# Changing a nanobody against KhpA, step by step

The target is the RNA-binding protein KhpA from Actinomycetes: MLAQAVEHLIKNIVDFPDDVSVRSHENARGELLRVRVNPEDIGRVIGRNGRTANAVRTVAQAISDHKIRVDIMDVRR

The starting binder is a nanobody: QLQLVESGGGLVQAGGSMRLSCAASRNFELFLVGWHRQAPGKQRELVAKIFLGATYYADSVKGRFTISRDNTKNTVYLQMNSLKVEDTAVYYCAAKDVFTNDEYWGQGTQVTVSS

Modelled complex:
């Protein structure tokens, strides 16, 4: 649900949407979303000022009733 | 600019159902959309939010209210079931652009639940 929504958001803003994946991991601390993108898109997703990453984190937390963390990385990792 | 128009409000008996609509003037698929309500003499409170397929509900409405969207009609809905007198309020639709933080509000629609 949340992971799919975040994946959809990121696919709408990148040049290589087929390389986007979002995986959810839950533990006692909350939910971690791991976002993987094409290396050529990492700058677009993190962005100058961190605007895209901040928007993702803000909306993920706003729509959840539990703690959300978001890690954004390229597919080489 | 984004224009939002709420509709579907009116008078309903307690235990009844009602569906509100929030129609947008253009595509708002990537907006965080929420329903808020304000009862007389009280502060405005969040009722429900939707972003793409993810939803959130205030505890007071969980299990009774359902937020949904139809992107082909640029519309977000609030299905309200098992209505109580305390659900009486003006219901507002709000949409927030998650990148700019610009926030847009409708004019509201009155919901009155009679016992």
């Amino acid at each position: 649900m949340l992971a799919q929504a975040v994946e959809h958001l990121i696919k709408n803003i990148v040049d290589f949407p087929d390389d986007v994946s979002v995986r959810s991991h839950e533990n006692a601390r909350g939910e971690l979303l791991r976002v993987r993108v094409n290396p050529e898109d990492i700058g677009r997703v993190i962005g100058r000022n961190g605007r895209t990453a901040n928007a993702v984190r803000t909306v993920a937390q706003a729509i959840s009733d539990h703690k959300i963390r978001v890690d954004i990385m390229d597919v080489r990792r | 600019q984004l224009q939002l128009v709420e509709s579907g409000g009116g008078l309903v008996q307690a235990g009844g159902s009602m569906r509100l609509s929030c129609a947008a003037s253009r595509n708002f698929e990537l907006f965080l959309v929420g329903w808020h309500r304000q009862a007389p003499g009280k502060q405005r409170e969040l009722v429900a939010k939707i972003f793409l397929g993810a939803t959130y509900y205030a505890d007071s409405v969980k299990g009774r209210f359902t937020i949904s969207r139809d992107n082909t009609k640029n519309t977000v809905y609030l299905q309200m079931n098992s209505l109580k007198v305390e659900d009486t309020a003006v219901y507002y639709c709000a949409a927030k652009d998650v990148f700019t933080n610009d926030e847009y509000w409708g004019q509201g629609t009155q919901v009155t639940v009679s016992s």

The site is a largely helical surface of KhpA, where nonpolar Ala5, Leu9, Ile13, Val59 and Ile63 lie alongside polar His8 and Asn12. All three of the nanobody's binding loops, CDR1 to CDR3, reach it. Residues are numbered sequentially along each chain, without an antibody numbering scheme.

Every structure and binding effect here is a computational prediction, not a measurement. Each step alters the running best, which is initially the starting binder.

1. Do Leu52 to Asn and Ala54 to Phe bring about stronger binding? No, predicted binding weakens. In CDR2, Leu52 rests against the target's Ala5, His8 and Leu9, and Ala54 against its Ile63. The variant cannot be placed reliably, but polar Asn may suit that patch poorly, or Phe may be too bulky.

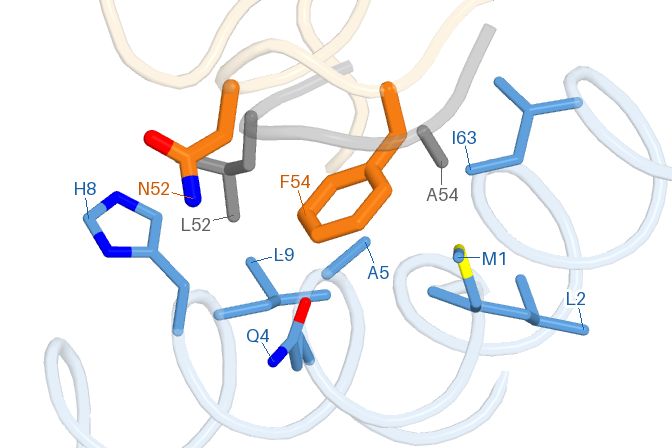
Leu52 to Asn and Ala54 to Phe near target Ala5, His8, Leu9 and Ile63, with old side chains gray, new ones orange and target residues blue. These views use one predicted model apiece and draw its polar contacts as dashes; the discussion ignores those that don't recur across predictions.

2. Does Lys96 to Leu make this a better binder? No, it is predicted to be about the same. Neither side chain at this CDR3 position keeps hold of the target, which may explain why the charge is dispensable. Binder Leu32 loses contact with target Val59 at no apparent cost.

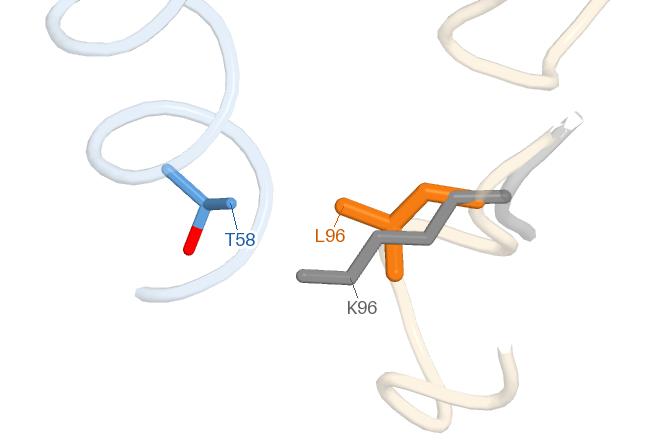
Lys96 to Leu, with target Thr58.

3. Do Phe51 to His and Thr55 to Gln weaken the interaction? Yes, the predicted loss is large. In CDR2, Phe51 lies against target Leu9 and Val59, whereas Thr55 only grazes target Ile63. No dependable structure emerges, though a more polar ring on nonpolar side chains is a plausible cause.

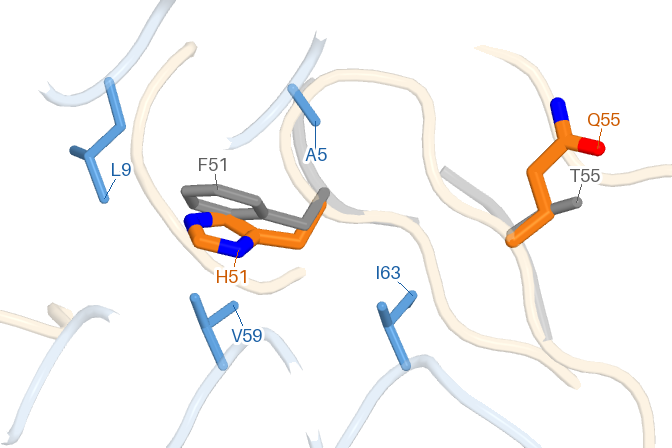
Phe51 to His and Thr55 to Gln, overlaid on the earlier pose beside target Leu9, Val59 and Ile63.

4. Is it true that Phe51 to Tyr with Val98 to Gly would impair recognition? True, and severely so in the prediction. Both original residues touch target Val59, and the variant's placement is uncertain. Tyr brings a hydroxyl to a greasy surface, while Gly removes a side chain and may loosen CDR3.

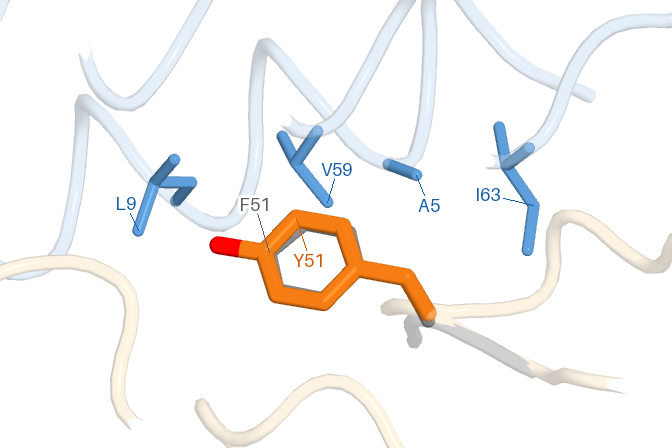
Phe51 to Tyr, overlaid on the earlier pose beside target Ala5, Leu9, Val59 and Ile63.

5. Do Gly53 to Asp and Thr100 to Ser weaken or strengthen the association? Neither, as modelled. Asp53 skims target Met1, Gln4 and Ala5, where Gly brushed only Met1, and Ser100 meets target Arg51 as lightly as Thr did. Such glancing contacts probably contribute little.

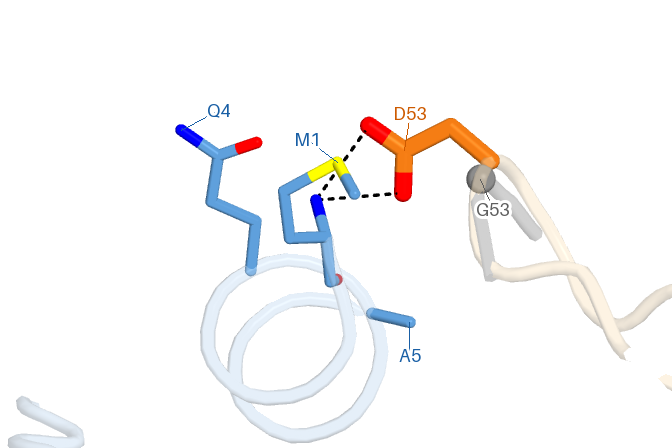
Gly53 to Asp beside target Met1, Gln4 and Ala5.

6. What happens with Glu29 to Thr, Ala54 to Phe and Val98 to Phe? Predicted binding falls sharply. Originally, Glu29 in CDR1 hydrogen-bonds to target His8, while Ala54 and Val98 meet target Ile63 and Val59 respectively. Thr may be too short or the rings too large, but there is no trustworthy arrangement to inspect.

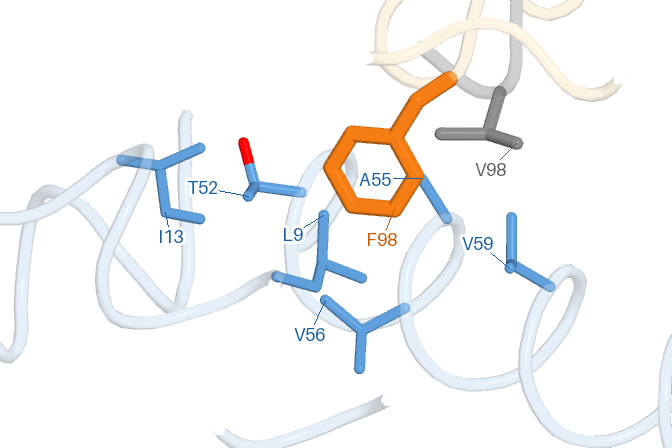
Val98 to Phe near target Leu9, Ile13, Ala55 and Val59.

7. Does Phe51 to Tyr alone give stronger binding than the running best? No, computed binding weakens. The new contacts are uncertain, but burying a hydroxyl against target Leu9 and Val59 is probably costly. The loss is smaller than in step 4, suggesting that Val98 to Gly added harm there.

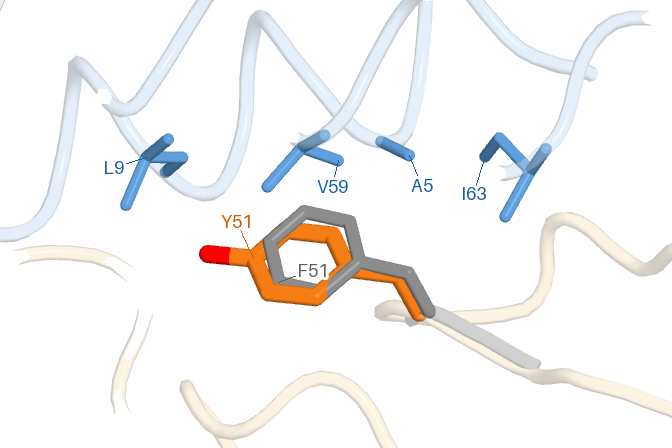
Phe51 to Tyr among target Ala5, Leu9, Val59 and Ile63.

8. Do Phe51 to Leu, Gly53 to Glu and Tyr56 to Leu make a better binder? No, a far worse one is predicted. CDR2 gives up the ring on target Leu9 and Val59, along with the ring spanning target Ile63, Ser64 and Asp65. Leu may fill these spaces poorly, although the variant has no clear placement and no change is isolated.

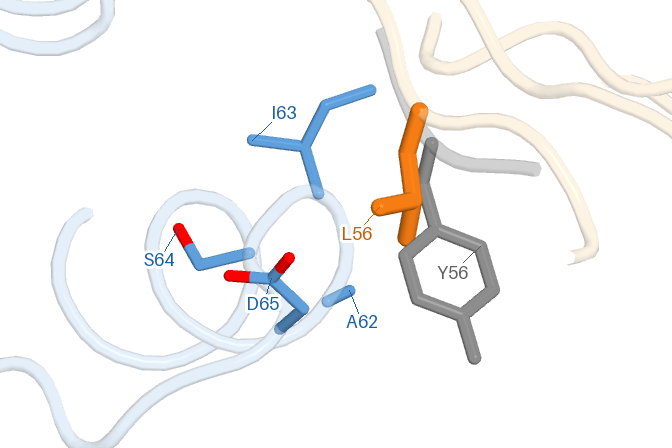
Tyr56 to Leu beside target Ala62, Ile63, Ser64 and Asp65.

9. Does Leu52 to Ile weaken the interaction? No, the modelled interaction tightens. Ile meets the same target residues, Ala5, His8 and Leu9, and binder Phe99 gains packing against target Arg51. Branching nearer the backbone may fit the helix better or steady the loop. Ile52 joins the running best.

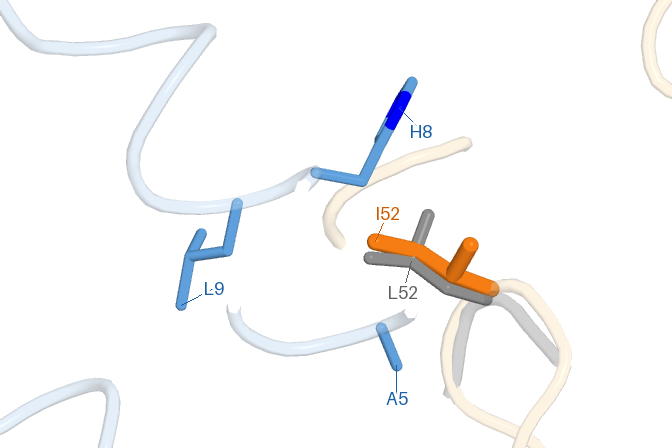
Leu52 to Ile against target Ala5, His8 and Leu9.

10. Would Gly53 to Glu, Tyr56 to Asn and Lys96 to Asp impair recognition? No, recognition is predicted to improve. Glu53 settles against target Gln4 and Ala5, where Gly offered little. Asn56 gives up Tyr's contacts with target Ser64 and Asp65, but stays against Ile63 and hydrogen-bonds to its backbone. Binder Lys49 also reaches that Ile63, Phe99 loses its recent packing on target Arg51, and Asp96 has no lasting contact. The CDR2 changes offer the likeliest explanation, but none is tested alone, and all three changes carry forward.

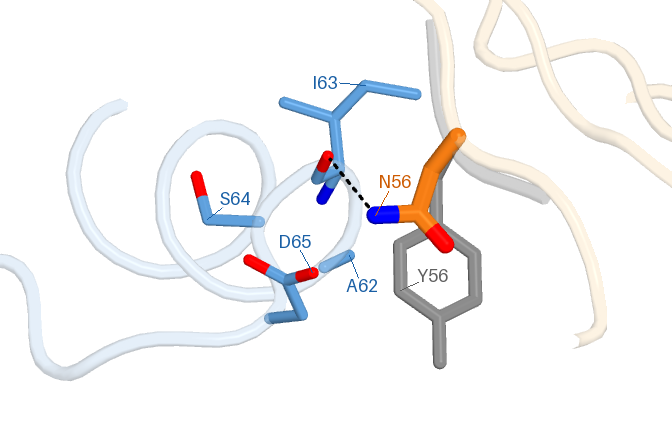
Tyr56 to Asn beside target Ala62, Ile63, Ser64 and Asp65.

11. Do Phe31 to Trp and Asn101 to Gln weaken or strengthen the association? They strengthen it in the prediction. Neither position, in CDR1 and CDR3 respectively, engages the target consistently before or after, so the contacts do not explain the gain. Both changes enter the running best.

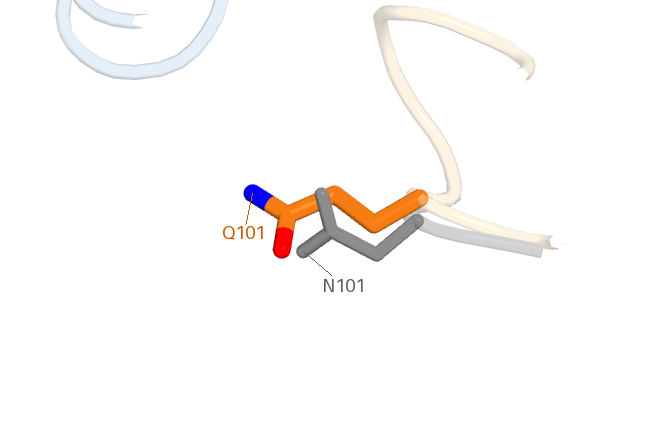
Asn101 to Gln, with no target residue near enough to draw.

12. What follows from Glu29 to Leu, Phe51 to Asn and Phe99 to Ile? Computed binding drops steeply. In the running best, Phe51 covers target Ala5, Leu9, Val59 and Ile63, and Phe99 covers target Leu9, Ile13, Thr52 and Ala55. The variant cannot be positioned with confidence. Smaller side chains probably leave gaps, and Leu cannot reproduce Glu29's hydrogen bond to target His8.

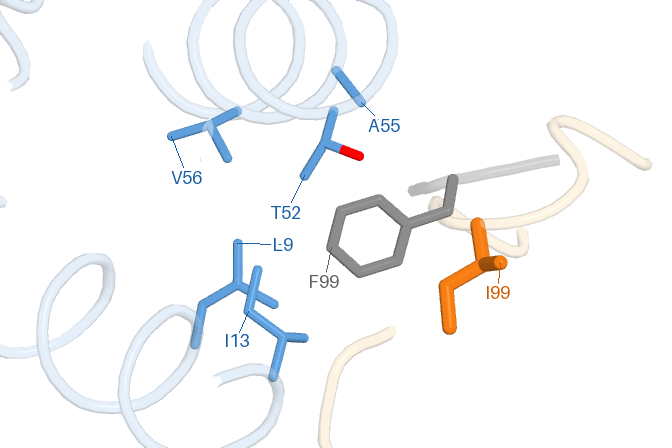
Phe99 to Ile, overlaid on the earlier pose beside target Leu9, Ile13, Thr52 and Ala55.

13. Do Leu30 to Asn and Phe51 to Ile bring about stronger binding? No, predicted binding is much weaker. Position 30 trades packing against target Leu9 and Asn12 for a hydrogen bond to His8. Ile51 keeps most of Phe's partners but misses target Ala5, and binder Phe99 leaves target Leu9. Poorer coverage of this nonpolar patch seems to outweigh the gains, which include a salt bridge from binder Lys62 to target Asp65.

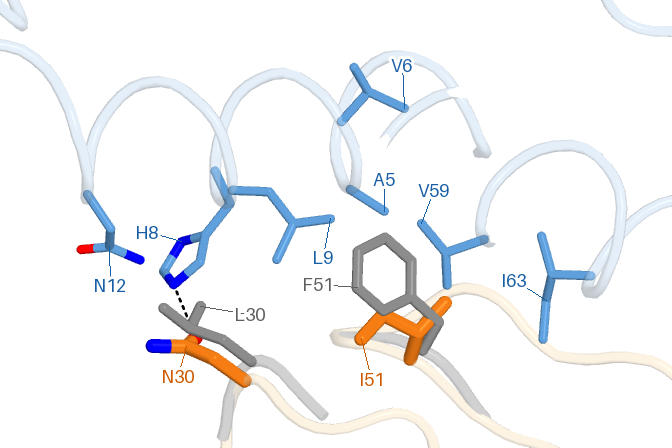
Leu30 to Asn and Phe51 to Ile near target Ala5, His8, Leu9, Asn12 and Val59.

14. Do Leu32 to Phe, Ile52 to Met and Thr55 to Ile make a better binder? No, the modelled binder is far worse. Phe32 presses on target Val59, Ala62 and Ile63, which Leu only brushed. Met52 keeps Ile's partners, position 55 stays marginal, and binder Asn56 loses its packing against target Ile63. Crowding by Phe or Met's flexibility could be responsible, but the contacts do not settle it.

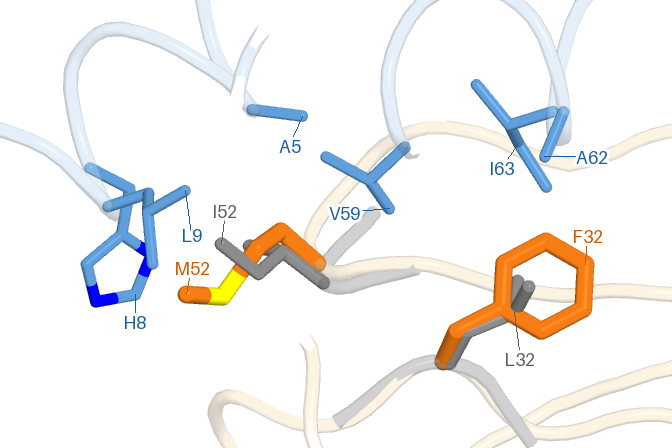
Leu32 to Phe and Ile52 to Met near target Ala5, His8, Leu9, Val59, Ala62 and Ile63.

15. Do Leu30 to Ile, Phe51 to Tyr and Ile52 to Tyr weaken the interaction? Yes, greatly, by prediction. Positions 30 and 52 both lose target Leu9, while Tyr51 brings its hydroxyl among Phe's nonpolar partners. Binder Lys49 and Asn56 also lose their hydrogen bonds to the backbone of target Ala62 and Ile63, suggesting that the added bulk unseats CDR2.

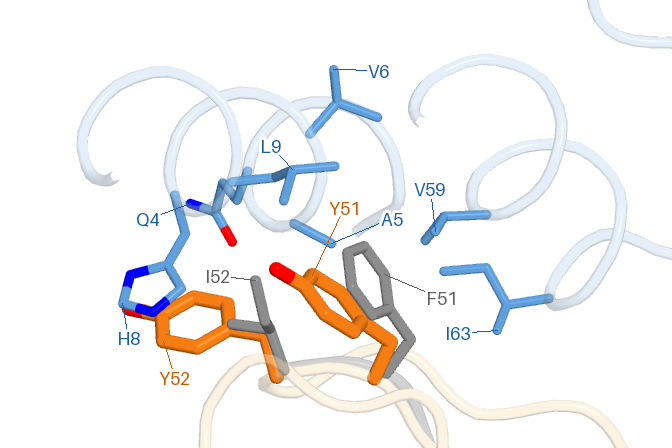
Phe51 to Tyr and Ile52 to Tyr near target Gln4, Ala5, His8, Leu9, Val59 and Ile63.

16. Is it true that Leu32 to Arg, Phe51 to Leu and Asn56 to Gly would impair recognition? True, a large loss is expected. The changes remove the central ring and the side chain bonded to target Ile63, and introduce a charge near target Val59. Any of these could hurt, and the new geometry is too uncertain to say which.

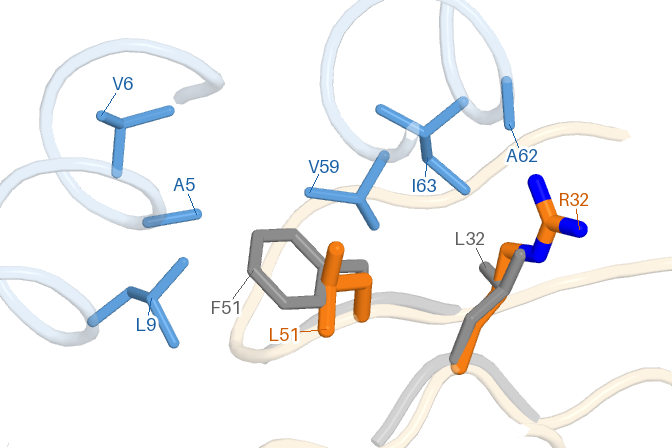
Leu32 to Arg and Phe51 to Leu, overlaid on the earlier pose beside target Leu9, Val59, Ala62 and Ile63.

17. Does Thr55 to Ile alone weaken or strengthen the association? Neither, according to the prediction, so Thr stays. Both side chains only graze target Ile63, and a new contact between binder Ala54 and target Leu2 brings no evident benefit. This points to Phe32, Met52 or both as the likelier trouble in step 14.

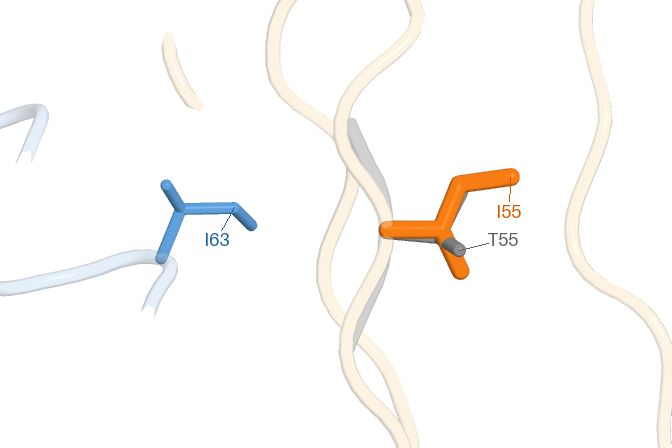
Thr55 to Ile beside target Ile63.

The best design overall carries Phe31 to Trp, Leu52 to Ile, Gly53 to Glu, Tyr56 to Asn, Lys96 to Asp and Asn101 to Gln. Its interface is modelled with confidence, and it is predicted to bind far better than the starting binder.

Its sequence is: QLQLVESGGGLVQAGGSMRLSCAASRNFELWLVGWHRQAPGKQRELVAKIFIEATNYADSVKGRFTISRDNTKNTVYLQMNSLKVEDTAVYYCAADDVFTQDEYWGQGTQVTVSS

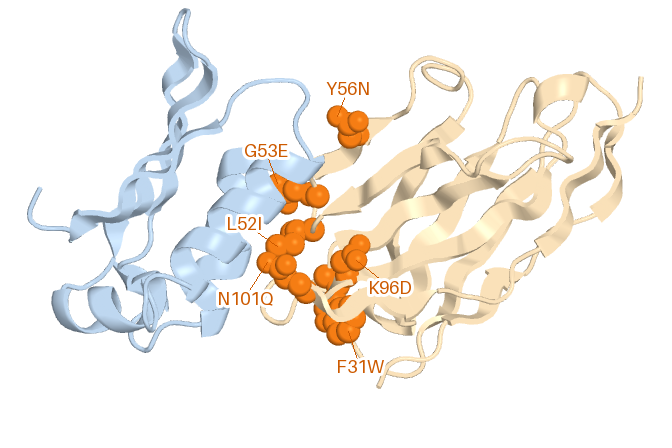
The final complex, with the target pale blue, the binder pale orange and side chains that differ from the start as orange spheres.

What does KhpA want from a binder? The predictions favor closely fitted nonpolar side chains over its Leu9 and Val59. On the binder, that means Phe51 at the center and Ile in preference to Leu at 52, supported by Leu30, Ala54, Val98 and Phe99, though these supporting positions are tested only in combination.

Around that core, the favored design has Glu53 lying along the target's first residues, Glu29 hydrogen-bonding to target His8, and Lys49 and Asn56 bonding to the backbone of target Ala62 and Ile63. Trp31 and Gln101 are favored as a pair for reasons the contacts leave open, while binder positions 55 and 96 appear tolerant.

The predictions discourage replacing Phe51, since every variant that does so fares worse, even with Tyr as the only change. They also disfavor combinations that uncover target Leu9 or put large rings at binder positions 32, 52, 54 or 98.